# Nanobody mutations against a Micromonospora TetR C-terminal domain protein

The target is a tetracycline repressor TetR C-terminal domain-containing protein from Micromonospora.

Target sequence: MPRDDWKGVVNQILYGLIFTRELDDVAASRMADAMVERQHFVAGPGVYAAAILRARRHRGPLTDEMPTPHGEEGFRAFLELLAAELDARRPWRRTTS

Starting nanobody (VHH), numbered sequentially along the chain: EVQLAESGGGLVEPGGSLRLSCAASGRTFSDYAMGWGRQAPGKQRELVATISPDGEIFYVDSVKGRFTISRDNAKNTVYLQMNSLKPEDTAVYYCNAQREIGGVLLLESWGQGTQVTVSS

Computed backbone of the complex, before any changes:
């Protein structure tokens, strides 16, 4: 993991979007579902929500390590949608394996 | 679930070439986006290349023009041809399989990894 866990989360999110045509509410909803309910995102949704908040506050580029055809601005807009989709699912259930 | 086994790693001099292979078993290979990630000591695992079921390809900028991903659906195998290798390419290389759901790639599995060392 990077020195800051939030950057690793950003890269993981970007990786999930490499073939996504539109960074819209449908894509954000699917990723939020995966974060809340699926093993693909094994940390709790609170970890991802915190990392997204930290990324939104970051003054430098988010896509510098993994460029996206949607651009920096498009990705930042997506993080806003994703944060909203996670918040809409509160309170989050804990899953034990 | 799909199970993945990488091979083809080794020690090579800068400027050299290696070809990695990843054999998949289990569920239908042709439904997965297949890819490669790598992890250098003390660093996070990073994406290298991904090829979709339909043949759409993504490379990270650091490997564009040097690495080529391909797949052979008849052999359930994905390949990574690595040319013009540099010391910074030194890492354990992992094959991965992802399923696309709603336009988003969701990781299903990683292989165990194969070591690539680029050193003079």
């Amino acid at each position: 993991m990077p020195r800051d866990d939030w950057k690793g989360v950003v890269n993981q999110i970007l990786y999930g979007l490499i073939f996504t045509r539109e960074l819209d509410d449908v894509a954000a909803s699917r990723m939020a579902d995966a974060m809340v309910e699926r093993q693909h995102f094994v940390a709790g949704p609170g970890v991802y929500a915190a990392a997204i908040l930290r990324a939104r506050r970051h003054r430098g580029p988010l896509t510098d390590e993994m460029p996206t055809p949607h651009g920096e601005e498009g990705f930042r807009a997506f993080l806003e949608l994703l944060a909203a989709e996670l918040d809409a699912r509160r309170p989050w259930r804990r899953t034990t394996s | 679930e799909v199970q993945l086994a990488e091979s083809g790693g080794g020690l090579v001099e800068p400027g050299g070439s290696l070809r990695l292979s990843c054999a998949a078993s289990g569920r239908t290979f042709s439904d997965y986006a297949m890819g490669w990630g790598r992890q250098a000591p003390g660093k996070q695992r990073e994406l290298v290349a991904t090829i979709s079921p339909d043949g759409e390809i993504f490379y990270v900028d650091s490997v564009k023009g040097r690495f080529t991903i391909s797949r052979d659906n008849a052999k359930n195998t994905v390949y990574l041809q690595m040319n013009s290798l540099k010391p910074e390419d030194t890492a354990v290389y992992y094959c991965n399989a992802q399923r696309e759901i709603g336009g988003v790639l969701l990781l299903e599995s990683w292989g165990q990894g194969t070591q690539v060392t680029v050193s003079s």

All structures and binding outcomes here are computer predictions, not measurements.

## Design 1: I57V+L105Y+E108R

At first look, I57V+L105Y+E108R seems to hurt predicted binding. In CDR3, Leu105 lies against the target's Gly16, Ile18 and Phe19. Tyrosine retains the backbone hydrogen bond to Gly16, but packs only against Phe19. Arg108 sits closer to target His40 than glutamate did, while Val57 in CDR2 loses a faint touch on Phe19. The pose shifts, and the binder's Phe58 leaves Phe19. No single mutation can be blamed, and the starting sequence remains the working design.

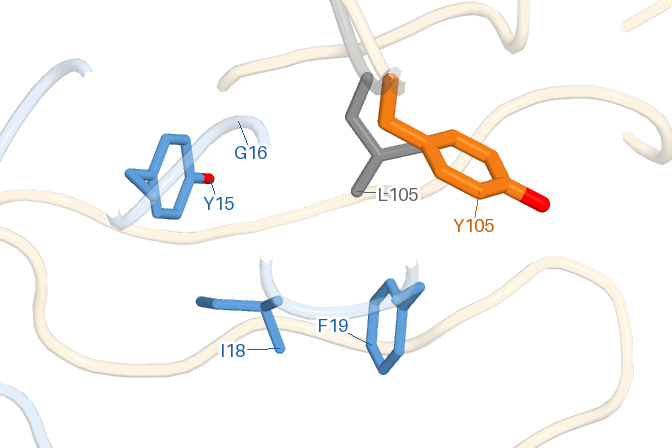
L105Y near target Tyr15, Gly16, Ile18 and Phe19, with the old side chain gray, the new one orange and target residues blue. Dashes in these pictures mark polar contacts in a single prediction; only those that persist from model to model count as bonds in the text.

## Design 2: I57T+F58I+L106Y

The I57T+F58I+L106Y variant is predicted to bind much less strongly and is set aside. Beforehand, Ile57 grazes the target's Phe19, Phe58 in CDR2 covers Ile18 and Phe19, and Leu106 in CDR3 rests against Ala34 and His40. The variant has no reliable pose, so its contacts cannot show which change is responsible.

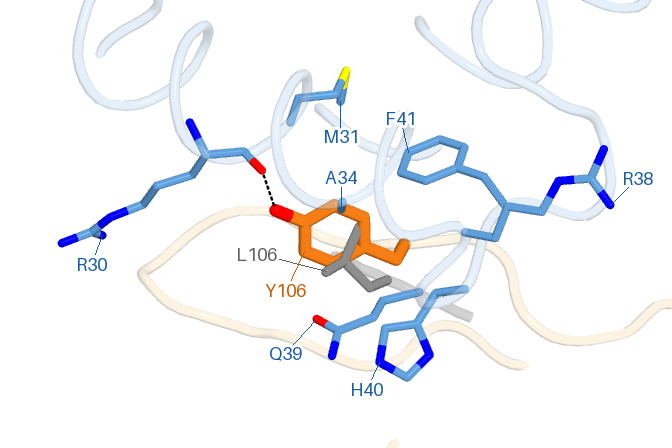
L106Y among target residues including Ala34, His40 and Phe41.

## Design 3: F58I

F58I alone gives what is probably a much worse binder in the model, again without a dependable pose. Isoleucine is hydrophobic but lacks the broad ring that lies over the target's Ile18 and Phe19, so shape likely matters here. This mutation could account for the loss in design 2, which leaves the effects of I57T and L106Y open.

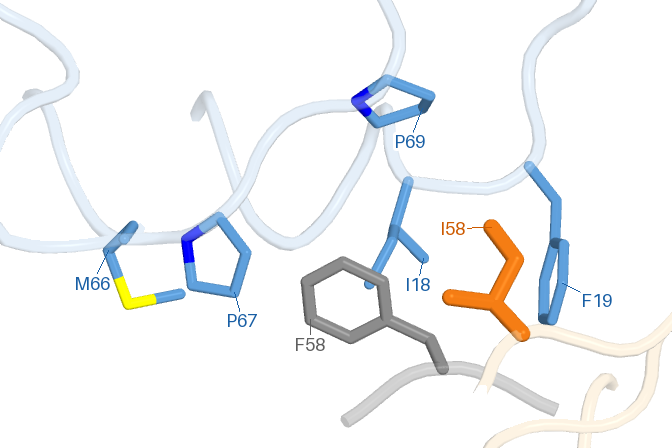
F58I beside target Ile18, Phe19, Met66, Pro67 and Pro69.

## Design 4: I57V+I101T+L107W

The I57V+I101T+L107W variant's predicted grip is far looser than the working design's. In the original CDR3, Ile101 leans on the target's Arg30 and Leu107 makes a backbone hydrogen bond to His40. Threonine offers less nonpolar surface and tryptophan needs much more room, but no trustworthy pose emerges to separate these possibilities from the trimming of Ile57.

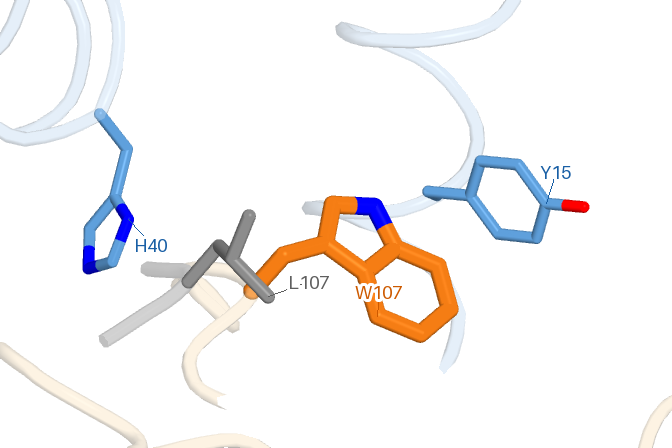
L107W with target Tyr15 and His40.

## Design 5: G103A

Once G103A is made, the modelled interaction is weakened. Gly103 in CDR3 hydrogen-bonds through its backbone to the target's Thr20. Alanine keeps that bond, and the binder's Leu106 even reaches target Phe41, so the contacts do not explain the decline. The methyl group may restrict the loop while offering nothing in return. Glycine stays.

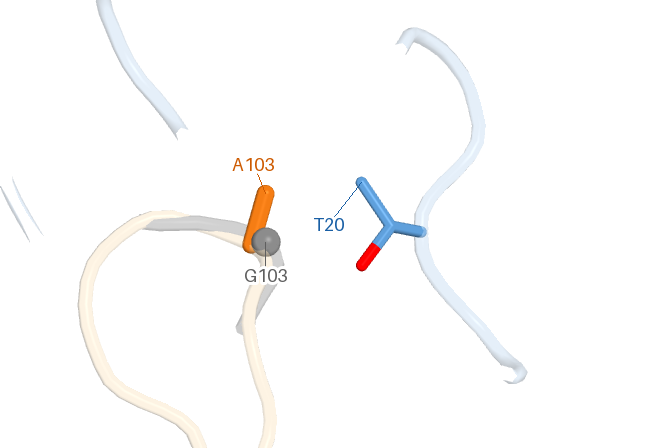
G103A next to target Thr20.

## Design 6: L106T

L106T seems to hurt predicted binding badly, and the variant cannot be placed with confidence. Leucine here bridges the target's helical Ala34 and loop residue His40. Threonine is shorter and more polar, which suggests that this site needs a larger side chain with more nonpolar surface. The mutation is dropped.

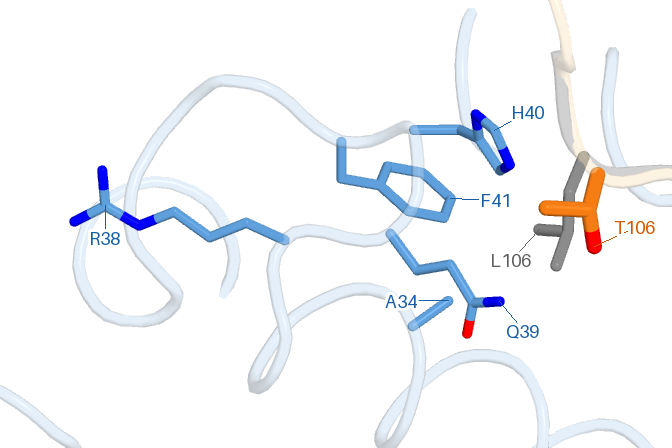
L106T near target Ala34, His40 and Phe41.

## Design 7: G103N

The G103N variant probably binds less strongly, according to the model. Asparagine preserves the backbone bond to the target's Thr20 and adds contact with Ala27, while the binder's Asn96 settles against target Tyr15. However, the binder's Leu105 comes away from Ile18. As with alanine, a side chain here may disturb the loop more than it repays, and the working design is unchanged.

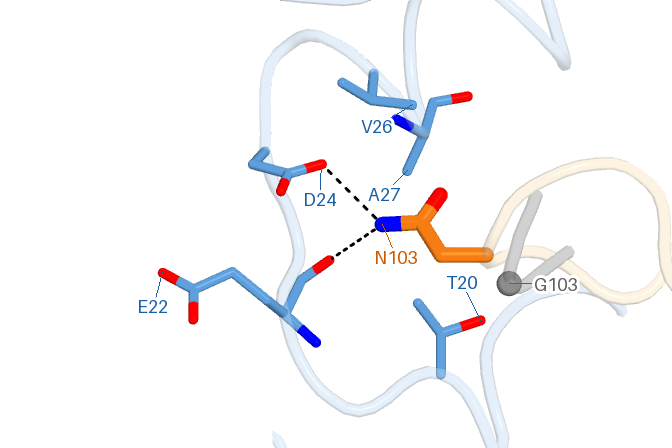
G103N with target Thr20, Glu22, Asp24, Val26 and Ala27.

## Design 8: N96P

N96P is predicted to make a far worse binder, with no reliable pose. Asn96, at the base of CDR3, hydrogen-bonds to the target's Tyr15. Proline cannot make that side-chain bond, and it also removes a backbone NH and constrains the strand leading into the loop. Either effect could contribute, and asparagine is kept.

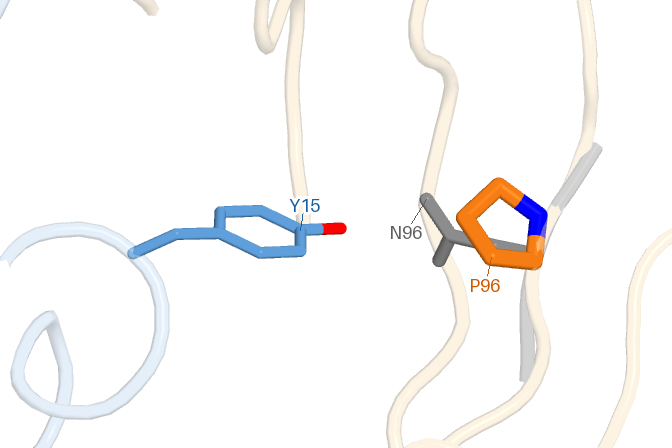
The N96P variant laid onto the earlier design's pose, near target Tyr15.

## Design 9: G103D+V104I+L106Y

The G103D+V104I+L106Y variant's computed grip is tighter than before, and it becomes the working design. Asp103 keeps glycine's bond to the target's Thr20, adds a backbone-to-backbone bond and packing there, and hydrogen-bonds to the backbone of Arg21. Ile104 retains valine's contact with Ala27 but not with Gly16. Tyr106 holds Ala34 and His40 and extends to Phe41.

A carboxylate is a good acceptor for backbone NH groups, which may offer a return that alanine and asparagine did not. The tyrosine ring also suits its aromatic neighbors. Because the mutations arrive together, none can be credited individually.

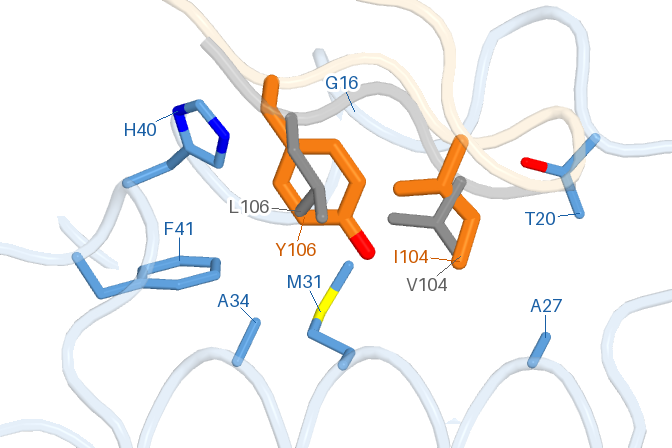
V104I and L106Y with target Gly16, Thr20, Ala27, Met31, Ala34, His40 and Phe41.

## Design 10: G35S+E56D+I101L

Once G35S+E56D+I101L is introduced, the predicted interaction is severely undermined, and the mutations are discarded. Ser35 in CDR1 packs against and hydrogen-bonds to the target's Tyr15, which glycine only brushed. In CDR2, the shorter Asp56 hardly reaches Phe19, where glutamate rested, and Phe58 loses Ile18. Leu101 gives up a marginal contact with His40. Poorer coverage of Ile18 and Phe19 may outweigh the new bond, though the causes are not separated.

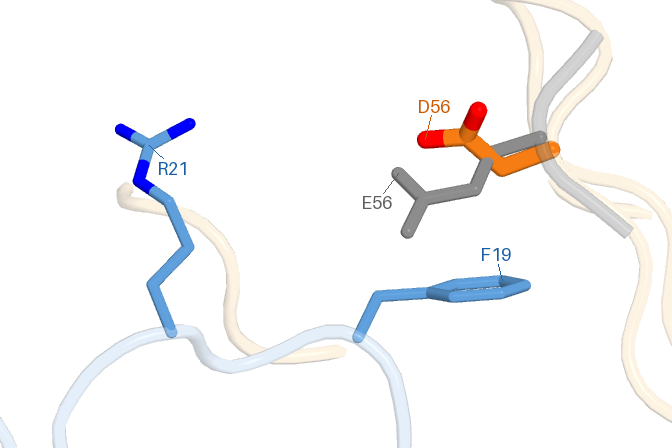
E56D beside target Phe19 and Arg21.

## Design 11: F58I

On the new working design, F58I seems to hurt predicted binding again. This time a pose is retained: isoleucine still meets the target's Ile18 and Phe19, but loses the contact that phenylalanine makes with Pro69. Both tests suggest that a ring spans this surface better than a branched aliphatic group, so Phe58 stays.

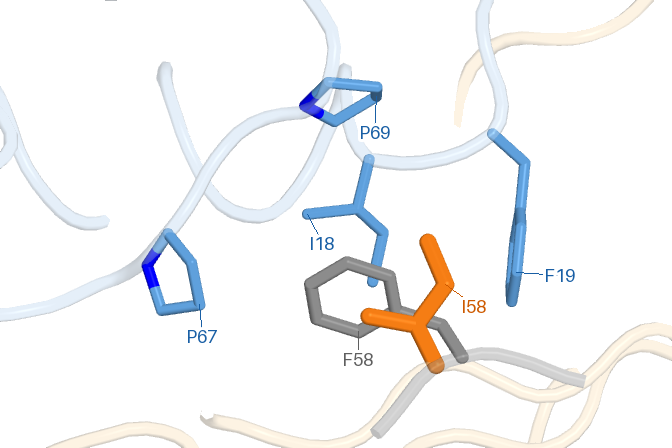
F58I with target Ile18, Phe19, Pro67 and Pro69.

## Design 12: S52Y+D103N+L107I

The S52Y+D103N+L107I variant is expected to bind far less strongly and has no dependable pose. In the working design, the small Ser52 of CDR2 sits against the target's Phe19, Asp103 bonds to Thr20 and Arg21, and Leu107 skims His40. Tyrosine could crowd Phe19, asparagine removes the charge, and isoleucine adds branching near the backbone. Their shares of the loss are unknown.

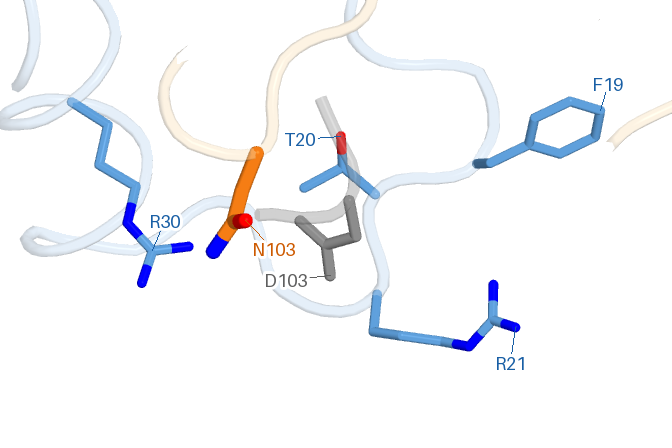
D103N with the variant laid onto the earlier design's pose, near target Phe19, Thr20, Arg21 and Arg30.

## Design 13: Q98M

Q98M probably gives a better binder in the model and is carried forward. Gln98 in CDR3 both hydrogen-bonds to the target's Tyr15 and lies against it. Methionine keeps only the packing, and the binder's Phe58 gains contact with target Pro67. The hydrogen bond therefore appears dispensable, perhaps because a nonpolar neighbor suits the tyrosine ring and costs less to bury than an amide.

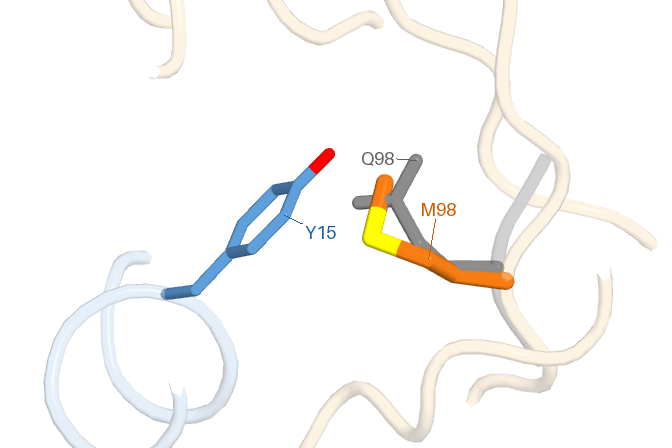
Q98M next to target Tyr15.

## Design 14: I104T

The I104T variant's modelled grip is looser than before, so isoleucine is retained. Ile104 rests on the target's helical Ala27. Threonine exchanges that contact for one with Gly16 and a hydrogen bond to Thr20, while the binder's Arg99 loses target His40. Nonpolar packing against the helix seems to be worth more here than another polar contact.

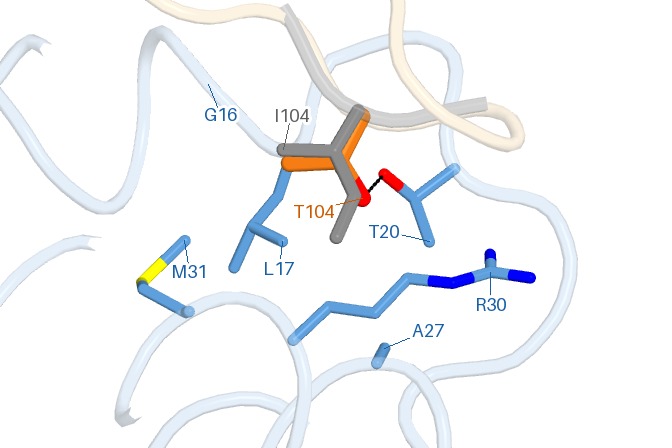
I104T among target Gly16, Leu17, Thr20, Ala27, Arg30 and Met31.

## Design 15: I57G

Once I57G is made, the predicted interaction is weakened, and the mutation is dropped. Ile57 only grazes the target's Phe19, and glycine makes no lasting contact. Elsewhere, the binder's Phe58 gains Pro69 and Ile104 gains Gly16, while Arg99 leaves His40. These exchanges do not clearly explain the result. Glycine may loosen the CDR2 strand that presents Glu56 and Phe58.

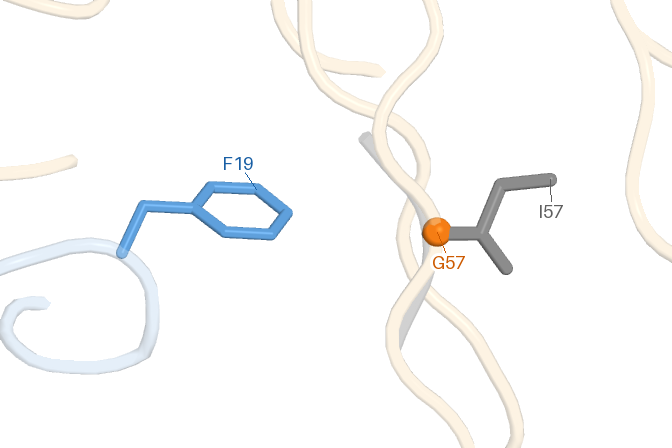
I57G near target Phe19.

## Design 16: M98A

M98A seems to help predicted binding and enters the working design. Alanine still touches the target's Tyr15, and the binder's Leu105 and Leu107 now close against that residue too. Ile104 gains contact with Gly16, although Asn96 loses its hydrogen bond to Tyr15. The progression from glutamine through methionine to alanine suggests that position 98 does best when nonpolar and small enough to let CDR3 gather around the ring.

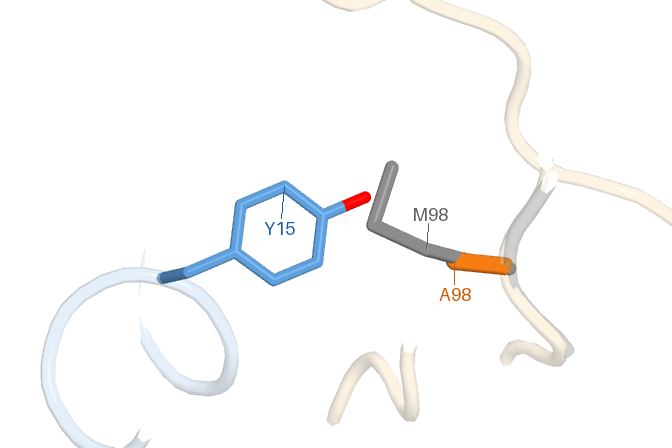
M98A next to target Tyr15.

## Design 17: E56Y

The E56Y variant is predicted to bind about as strongly as the working design. Glu56 now lies against the target's Phe19 and forms a salt bridge with Arg21. Tyrosine keeps the Phe19 contact without the salt bridge, so its ring may compensate, or the charge pair may contribute little. Glutamate stays.

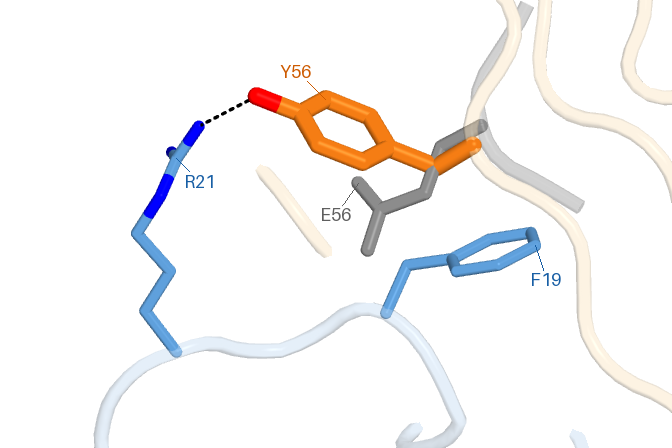
E56Y beside target Phe19 and Arg21.

## Design 18: F58Y

F58Y is probably a neutral change for computed binding and is not adopted. Phenylalanine contacts the target's Ile18, Phe19 and Pro67. Tyrosine keeps Ile18 and Phe19, reaches Met66 and hydrogen-bonds to the backbone of Pro67, while the framework's Val60 loses Pro67. Set beside F58I, this suggests that the ring matters and the hydroxyl brings no net gain.

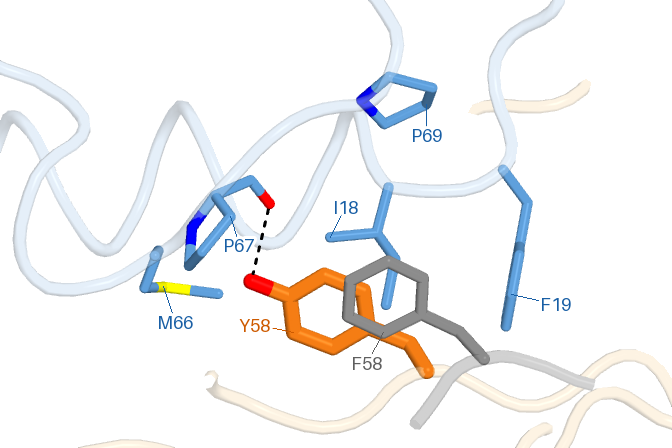
F58Y with target Ile18, Phe19, Met66, Pro67 and Pro69.

## Final design: Q98A+G103D+V104I+L106Y

Design 16 is the best overall. It has a confidently modelled interface and is predicted to bind far better than the starting nanobody, with all its mutations in CDR3.

Final sequence: EVQLAESGGGLVEPGGSLRLSCAASGRTFSDYAMGWGRQAPGKQRELVATISPDGEIFYVDSVKGRFTISRDNAKNTVYLQMNSLKPEDTAVYYCNAAREIGDILYLESWGQGTQVTVSS

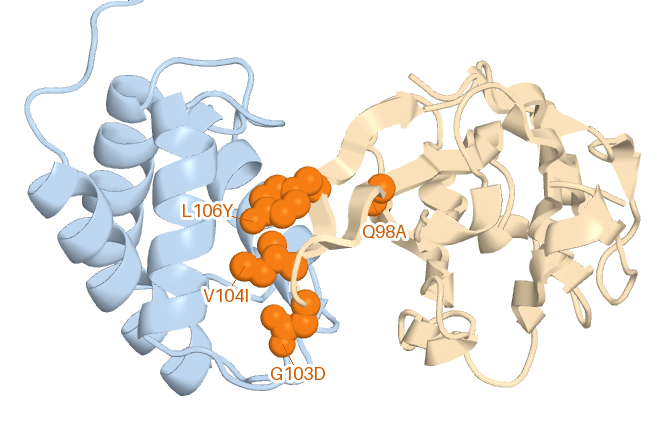
The final complex, with the target pale blue, the binder pale orange and side chains that differ from the start as orange spheres.

## What the target asks of a binder

The predictions favor close, mostly nonpolar coverage of the target's Tyr15, Gly16, Ile18 and Phe19. In CDR3, a small nonpolar residue at position 98 lets Leu105 and Leu107 meet Tyr15, while Leu105 also bonds to the Gly16 backbone. In CDR2, position 58 calls for an aromatic ring, with Thr50, Ser52 and either glutamate or tyrosine at 56 completing the cover of Phe19. Framework residues Leu47 and Val60 extend the interface to target Met66 and Pro67.

Across the rest of CDR3, the favored combination is aspartate at 103 against the target's Thr20 and Arg21 backbone, a nonpolar side chain at 104 against Ala27, and tyrosine at 106 against Ala34, His40 and Phe41. These residues are supported as a set.

The predictions disfavor isoleucine at 58, threonine at 104 or 106, glycine at 57, proline at 96, and alanine or asparagine in place of Gly103. An added hydrogen bond is no guarantee of progress: several designs gain one without improving, whereas both improvements at position 98 give one up.